# Nanobody replacements against an Azospirillum transcriptional regulator

The target, a helix-turn-helix transcriptional regulator from Azospirillum: MSAGTDLMRVTNILCRERARQGRTQNEVARSMGRTQTTLSRYENGSMLPDVEALFQWAAALGGRVVVEFPKEDA

The starting binder, a nanobody of 119 residues: QVQLVESGGGLVQAGGSLRLSCAASGSLTDDDIVGWYRQAPGKQRELVAAIVSRIISIYADSVKGRFTISRDNAKNTVYLQMNSLKPGDTAVYYCNLETEDGGIEYEYWGQGTQVTVSS

Computed backbone of the complex, before any changes:
């Protein structure tokens, strides 16, 4: 599974969380410093967020994307 | 078709700890997305934590610093370590698995395990 697929899975999770919170794309995009159109494109997959946007999106929803280096158990 | 079975729930005092386990009937790989969700009575199911890739995870702020998601691919098991439990963590906890095989995406849910945190 590619890094691009992993990114889309994160964005799908964030999209579902926004919907669960009952917040509009406009409200969330404004808290990210972005436009509603940009967030709409992130959510439908026509545009991928860069790293800054991804972290801003998670934070806007009260969540956190974490990079961890756990021991991998093969 | 993968089956998921949660365990480790139960009654615990506030401030206590529990470790939830989710056993998968099929092989887990780092390409699979695993997660824990919870649903309290009268509320919608909410994300608690997910492992998206080998090093990328997502946590709800409500559990930050207290809960840790992990996986043991050799045992086909996903864990949720829950520390410093609060009454507000009371919910049914569900394991979620997203896999891909042959270009087809599959999603699986367990039946849930009850966690009750008493004061």
């Amino acid at each position: 599974m590619s890094a691009g697929t992993d990114l889309m899975r994160v964005t799908n999770i964030l999209c579902r969380e926004r919907a669960r919170q009952g917040r509009t794309q406009n409200e969330v995009a404004r808290s990210m410093g972005r436009t509603q159109t940009t967030l709409s494109r992130y959510e439908n997959g026509s545009m991928l967020p860069d790293v800054e946007a991804l972290f801003q999106w998670a934070a806007a929803l009260g969540g956190r994307v974490v990079v961890e280096f756990p021991k991998e158990d093969a | 078709q993968v089956q998921l079975v949660e365990s480790g729930g139960g009654l615990v005092q506030a401030g206590g700890s529990l470790r939830l386990s989710c056993a998968a009937s099929g092989s887990l790989t780092d390409d699979d997305i695993v997660g824990w969700y919870r649903q309290a009575p009268g509320k919608q199911r909410e994300l608690v934590a997910a492992i998206v890739s080998r090093i990328i995870s997502i946590y709800a702020d409500s559990v930050k610093g207290r809960f840790t998601i992990s996986r043991d691919n050799a045992k086909n098991t996903v864990y949720l370590q829950m520390n410093s439990l609060k009454p507000g963590d009371t919910a049914v906890y569900y394991c979620n698995l997203e896999t891909e095989d042959g270009g087809i995406e599959y999603e699986y849910w367990g039946q849930g395990t009850q966690v009750t945190v008493s004061s």

The site on the target spans helical residues from D6 to Q21, a strand from G63 to V67, and flanking loop residues including E68, F69 and P70. Numbering runs sequentially along each chain rather than by an antibody scheme. Every structure and binding outcome here is computed, not measured.

Each candidate is compared with the parent sequence, the best design so far, and its replacements are kept only where stated. Replacements are always in the binder, and target residues are marked as such.

## The CDR loops and the target surface

The starting binder has no reliable docking position, so its contacts are unknown. Does D30Q/A50Y, in CDR1 and CDR2, make the association less stable?

No, predicted stability is about the same. Q30 rests against target M1 and forms a backbone hydrogen bond to target R9, while Y50 meets target I13. These contacts bring no clear benefit.

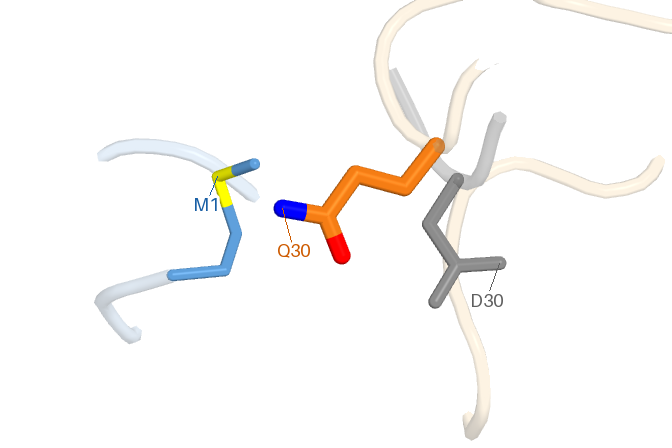
D30Q near target M1, with the old binder overlaid on the new pose, the old side chain gray, the new one orange and the target blue. Each close-up shows one of several predicted models, with close polar atoms joined by dashes; the description keeps to bonds found in a majority of the models.

Does D30L/I33F/S57E/T99D, spread across all three CDRs, gain or lose affinity?

It loses predicted affinity. The candidate finds no dependable placement, so contacts cannot explain why.

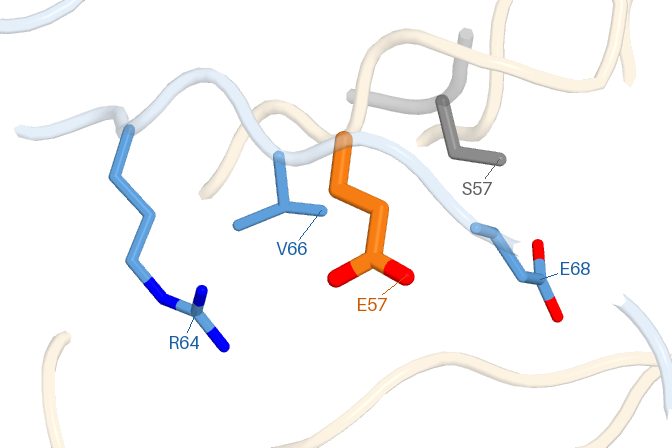
S57E with target R64, V66 and E68.

Does D31Y/S53P, adding a ring to CDR1 and a proline to CDR2, leave binding unchanged?

No, modelled binding goes down. Proline may restrict the loop unfavorably, but the docking is uncertain and either replacement could be responsible.

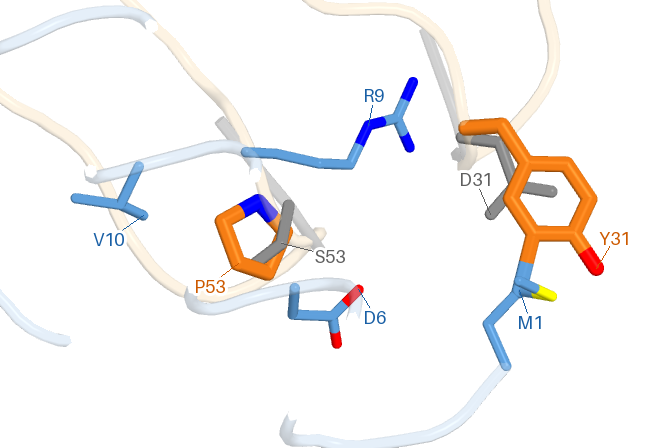
D31Y/S53P with target M1, D6, R9 and V10, the old binder overlaid on the new pose.

Does V52Q, in CDR2, reduce the binder's affinity?

Yes, it reduces the computed affinity. No trustworthy pose emerges, though the position may prefer a compact nonpolar side chain to a longer amide.

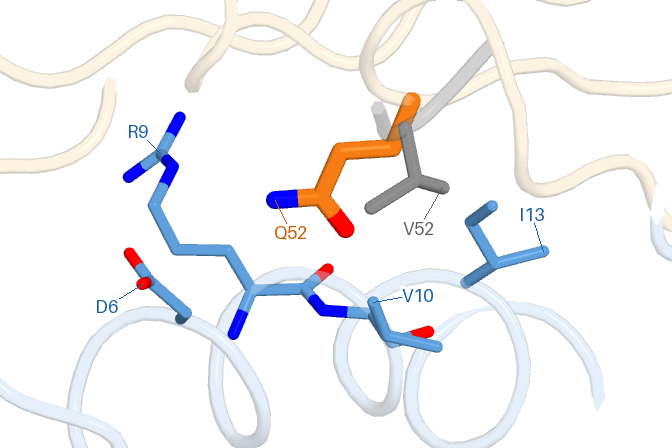
V52Q with target D6, R9, V10 and I13.

Does I33P/A50G, in CDR1 and CDR2, destabilize the association?

Yes, the association is predicted to be less stable, and the placement stays unresolved. Proline removes a backbone hydrogen-bond donor and glycine adds flexibility, so either might unsettle the binder.

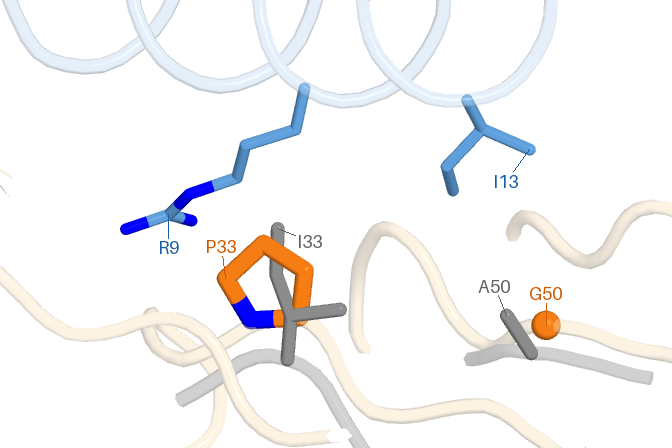
I33P/A50G with target R9 and I13.

Does Y59T, which removes a ring from CDR2, gain or lose affinity?

Neither; expected affinity is about the same. T59 makes a backbone-to-backbone hydrogen bond with target R64, a kind of contact that needs no particular side chain.

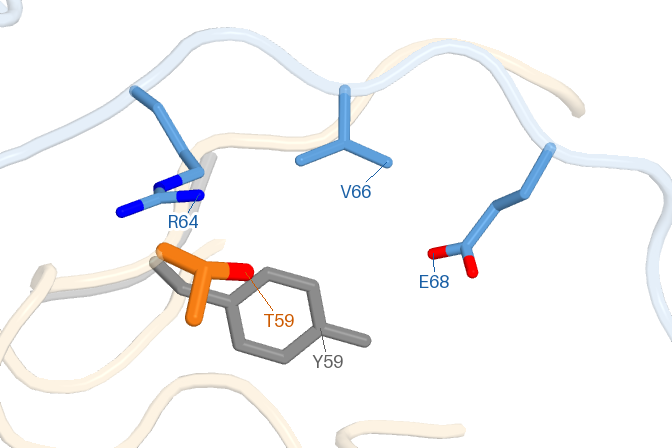
Y59T with target R64, V66 and E68.

Does D30E/V52S/I58R/T99E, which alters every CDR, leave binding unchanged?

No, predicted binding goes down, with no settled pose. Making two nonpolar CDR2 positions polar may contribute, but the four effects cannot be separated.

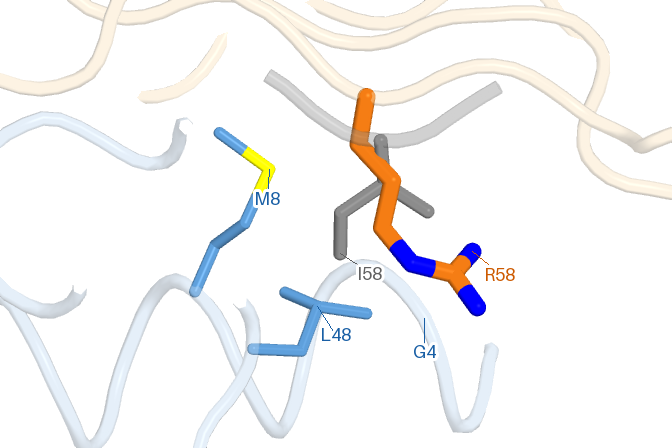
I58R with target G4, M8 and L48, the old binder overlaid on the new pose.

Does D31R/I55F, a charge reversal in CDR1 and a new ring in CDR2, reduce affinity?

No, it raises predicted affinity, and this candidate becomes the parent sequence. R31 forms a backbone hydrogen bond to target R9. F55 pairs its backbone with that of target E68 and lies against target F69 and P70. An aromatic ring plausibly suits this nonpolar patch, although neither replacement is tested alone.

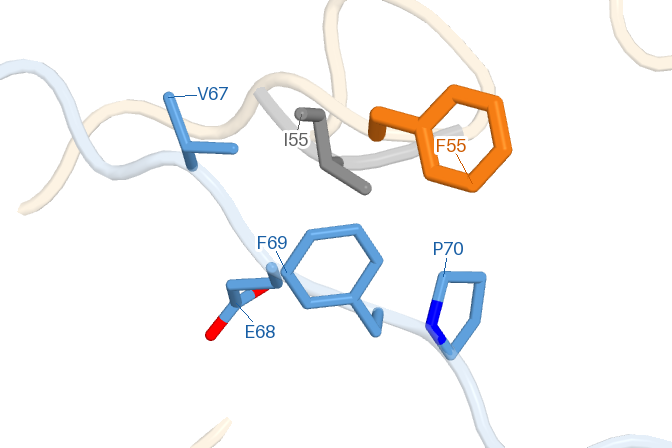
I55F with target V67, E68, F69 and P70.

## Contacts along the target helix and strand

Binder I33 rests on target R9 and I13, R54 grazes the target loop, and F55 covers target F69 and P70. Binder S57 hydrogen-bonds to target E68 and the backbone of target V66. Does I33D/R54N/F55H/S57I make the association less stable?

Yes, it is far less stable in the model, and the defined pose disappears. Losing nonpolar packing together with the serine hydroxyl is a plausible cause.

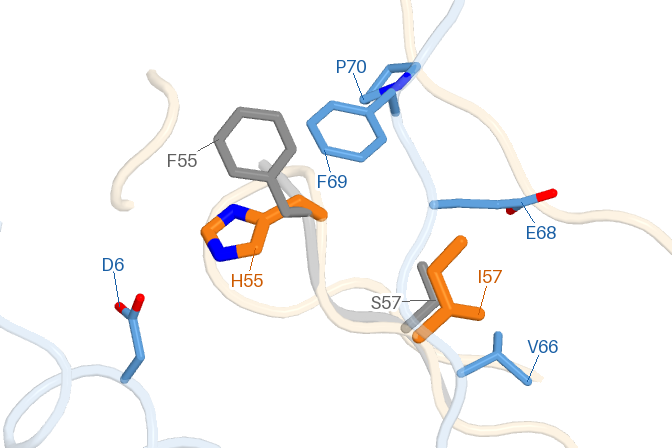
F55H/S57I with target D6, V66, E68, F69 and P70.

Next to binder R54 and F55, V52 sits against target R9 and V10, and S53 hydrogen-bonds to target D6. Does V52Y/S53Y/R54L/F55Y gain or lose affinity?

It loses predicted affinity and no longer docks reliably. Three tyrosines may be too bulky for a turn so close to the target.

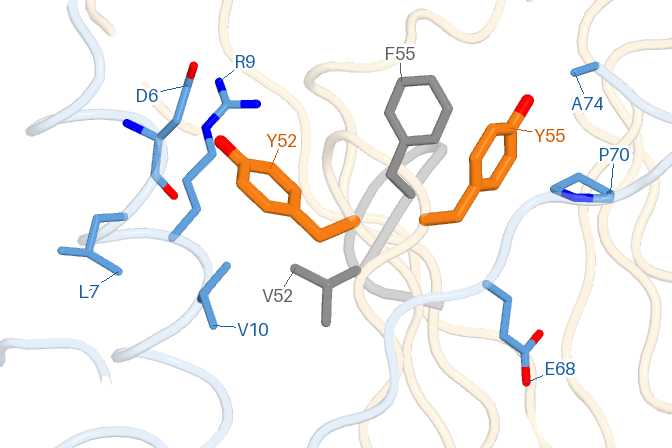
V52Y/F55Y with target D6, R9, V10, E68 and P70.

Binder I33 touches target R9 and I13. Does I33M leave binding unchanged?

Yes, computed binding is essentially unchanged. Methionine, also nonpolar, keeps both contacts. Binder V52 gains packing on target D6, while binder E107 and W109 lose hold of target R20, changes that may offset each other.

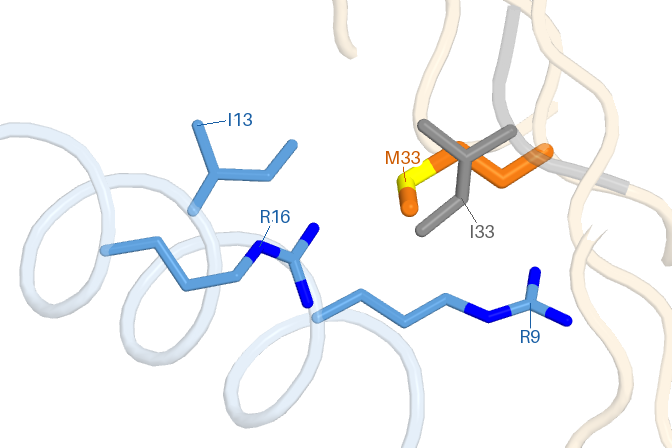
I33M with target R9, I13 and R16.

Binder R54 only brushes target E68, P70 and E72, while E98 in CDR3 forms a salt bridge with target R16. Does R54F/E98F reduce affinity?

No, predicted affinity stays about as it is. F54 leans on target P70 and F98 on target R16. Binder E105 takes over the salt bridge, which may compensate for the missing glutamate.

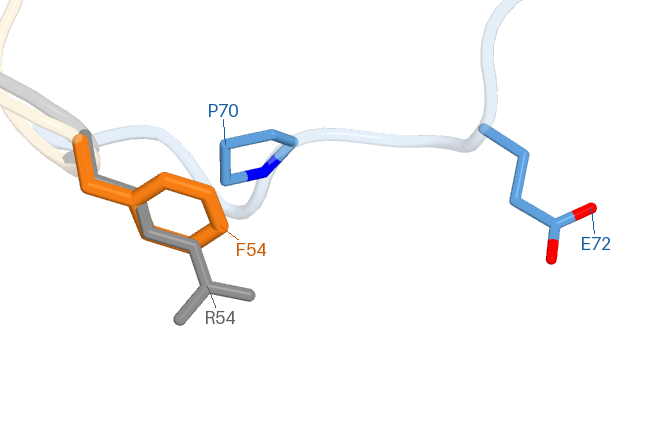
R54F with target P70 and E72.

Binder S57 pairs with the backbone of target V66 and hydrogen-bonds to target E68. Does S57R make the association less stable?

No, the modelled association becomes more stable, and S57R joins the parent sequence. Arginine keeps the backbone bond, lies along target E68 and forms a salt bridge with it. This charge pairing apparently outweighs the loss of the contacts from binder E107 and W109 to target R20.

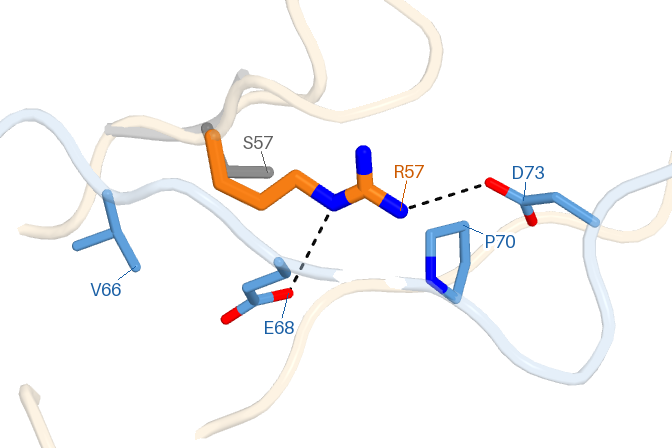
S57R with target V66, E68, P70 and D73.

Binder D30 grazes target R9, I33 presses against it, S53 hydrogen-bonds to target D6, and R54 skims target E68 and P70. Does D30Y/I33T/S53G/R54K gain or lose affinity?

It gains predicted affinity, and all four replacements are carried forward. K54 rests on target P70, while Y30, T33 and G53 make only light contact. Binder V52 loses its backbone bond to target R9 but gains packing on target D6, and binder I56 reaches target V10. Glycine may let the turn settle closer to the helix.

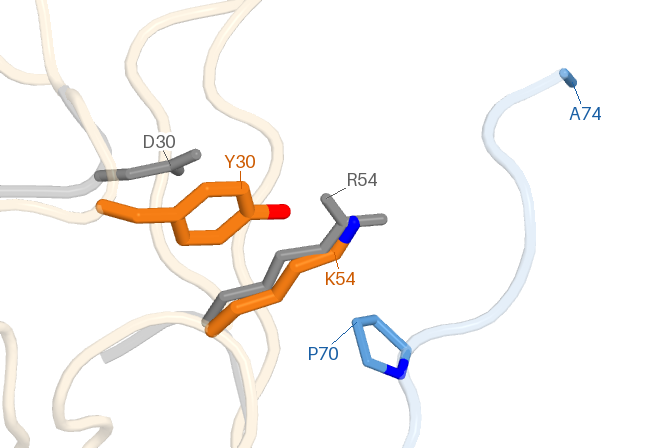
R54K/D30Y with target P70 and A74.

## Positions away from the contact surface

Neither V34 in CDR1 nor E105 in CDR3 touches the target consistently. Does V34G/E105P leave binding unchanged?

No, computed binding goes up, and both enter the parent sequence. Neither new residue makes steady contact, so the interface does not explain the gain. An indirect effect on loop shape is possible.

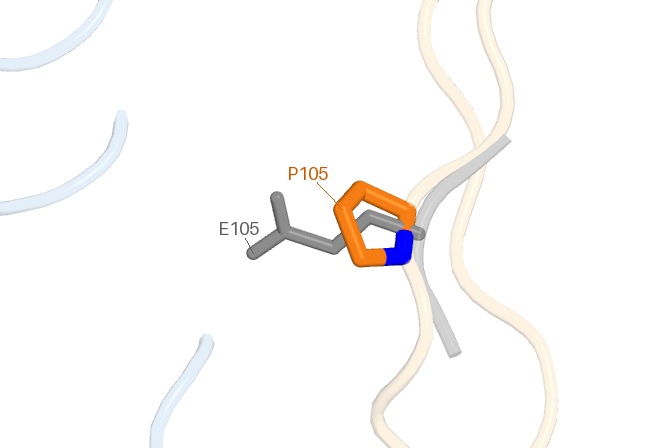
E105P, with no target residue near enough to draw.

## CDR2 between strand and helix

Binder R57 pairs with the backbone of target V66 and forms a salt bridge with target E68. Does R57Y reduce affinity?

Yes, it sharply reduces predicted affinity. Tyrosine keeps the backbone bond and the packing on both residues, but the salt bridge goes, and binder Y59 loses its hydrogen bond and packing with target E68. Bulk apparently cannot stand in for positive charge here.

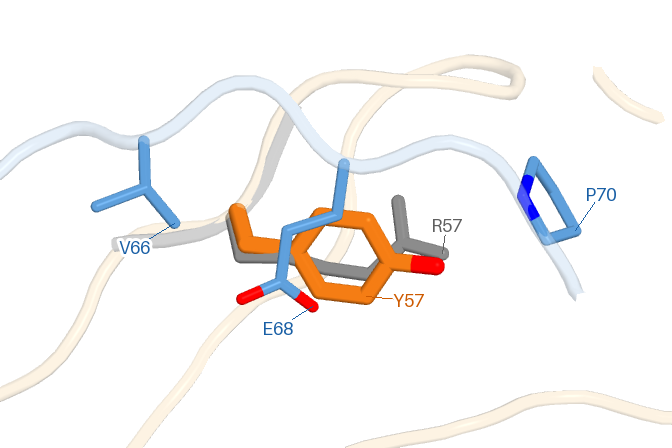
R57Y with target V66, E68 and P70.

Binder F55 covers target F69 and P70, while R57 pairs with the charge of target E68. Does F55V/R57T destabilize the association?

Yes, it is expected to be far less stable. Both backbone pairings survive, but V55 meets target V67 and E68 instead, and T57 offers target E68 a hydrogen bond in place of a salt bridge. Binder I56 also leaves target V10. Backbone pairing seems to need support from the side chains.

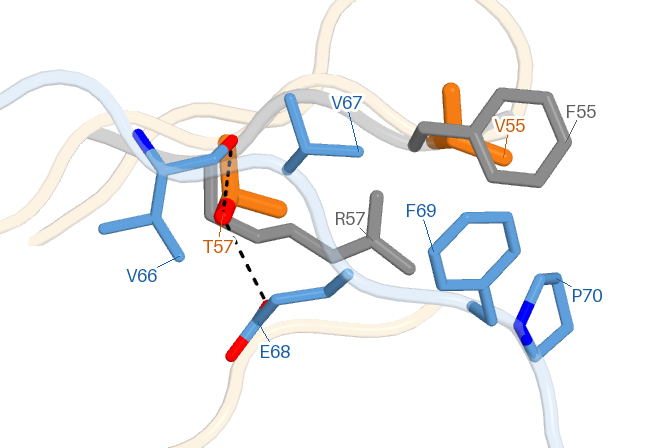
F55V/R57T with target V66, V67, E68, F69 and P70.

Binder G53 makes only faint contact with target D6. Does G53S, which restores the starting residue, gain or lose affinity?

It loses a great deal of predicted affinity. Serine merely brushes target D6 and R9, without recovering its earlier hydrogen bond. Binder V52 slips off target D6, and I56 off target V10. This suggests that, in this parent sequence, glycine's small size or backbone freedom lets its neighbors pack.

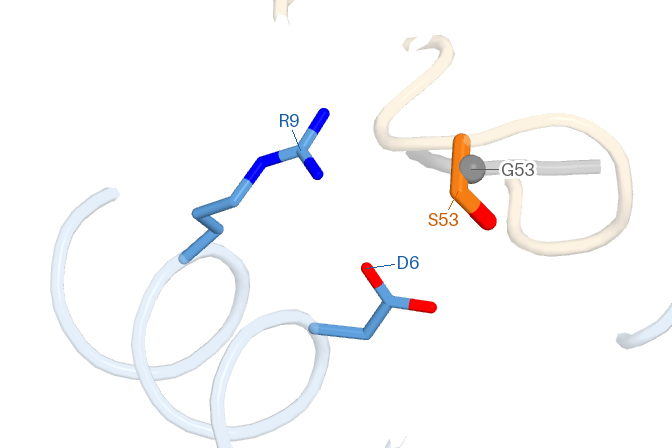
G53S with target D6 and R9.

Binder I56 sits on target V10, and E100 in CDR3 just reaches target R9. Does I56Y/E100H leave binding unchanged?

No, modelled binding falls steeply. Y56 touches target D6, V10 and V67, and H100 lies against target R9, so added contact is no guarantee of improvement. The ring may crowd the space between helix and strand, or losing a negative charge near target R9 may hurt.

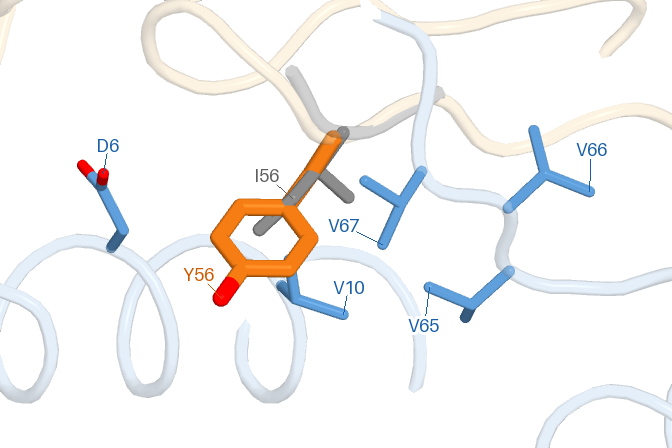
I56Y with target D6, V10, V65, V66 and V67.

## The whole interface

The best design overall: QVQLVESGGGLVQAGGSLRLSCAASGSLTYRDTGGWYRQAPGKQRELVAAIVGKFIRIYADSVKGRFTISRDNAKNTVYLQMNSLKPGDTAVYYCNLETEDGGIPYEYWGQGTQVTVSS

It carries D30Y/D31R/I33T/V34G/S53G/R54K/I55F/S57R/E105P and is predicted to bind far better than the starting nanobody, through a confidently modelled interface.

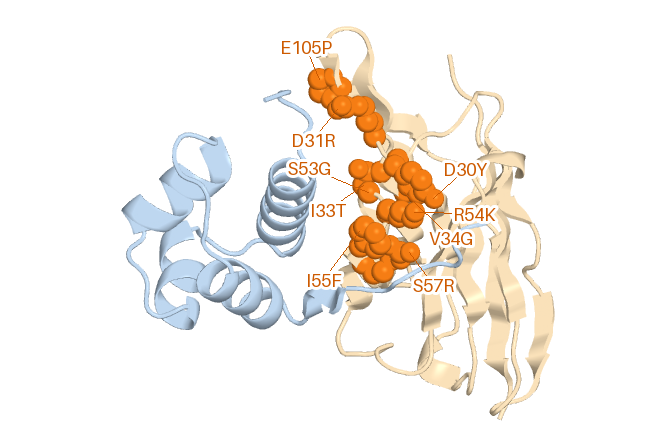
The final complex, with the target pale blue, the binder pale orange and side chains that differ from the start as orange spheres.

The predictions favor a binder that runs alongside the target strand, with binder positions 55, 57, 59 and 61 pairing backbone to backbone with target E68, V66, R64 and G62, respectively. The clearest side-chain preferences are arginine at 57, opposite target E68, and glycine at 53 in the turn. Phenylalanine at 55, against target F69 and P70, also appears favored, though it is only ever changed alongside other positions.

On the helix, the models favor modest nonpolar side chains: binder V52 and I56 on target V10, and I58 on target I13. Framework L47 and Y37 add packing on target E17 and R20, and binder E98 forms a salt bridge with target R16.

The predictions argue against removing the positive charge at binder position 57, restoring serine at 53 or making 52 polar. Less certainly, they also disfavor losing the phenylalanine at 55 and placing large rings at 52, 53 or 56.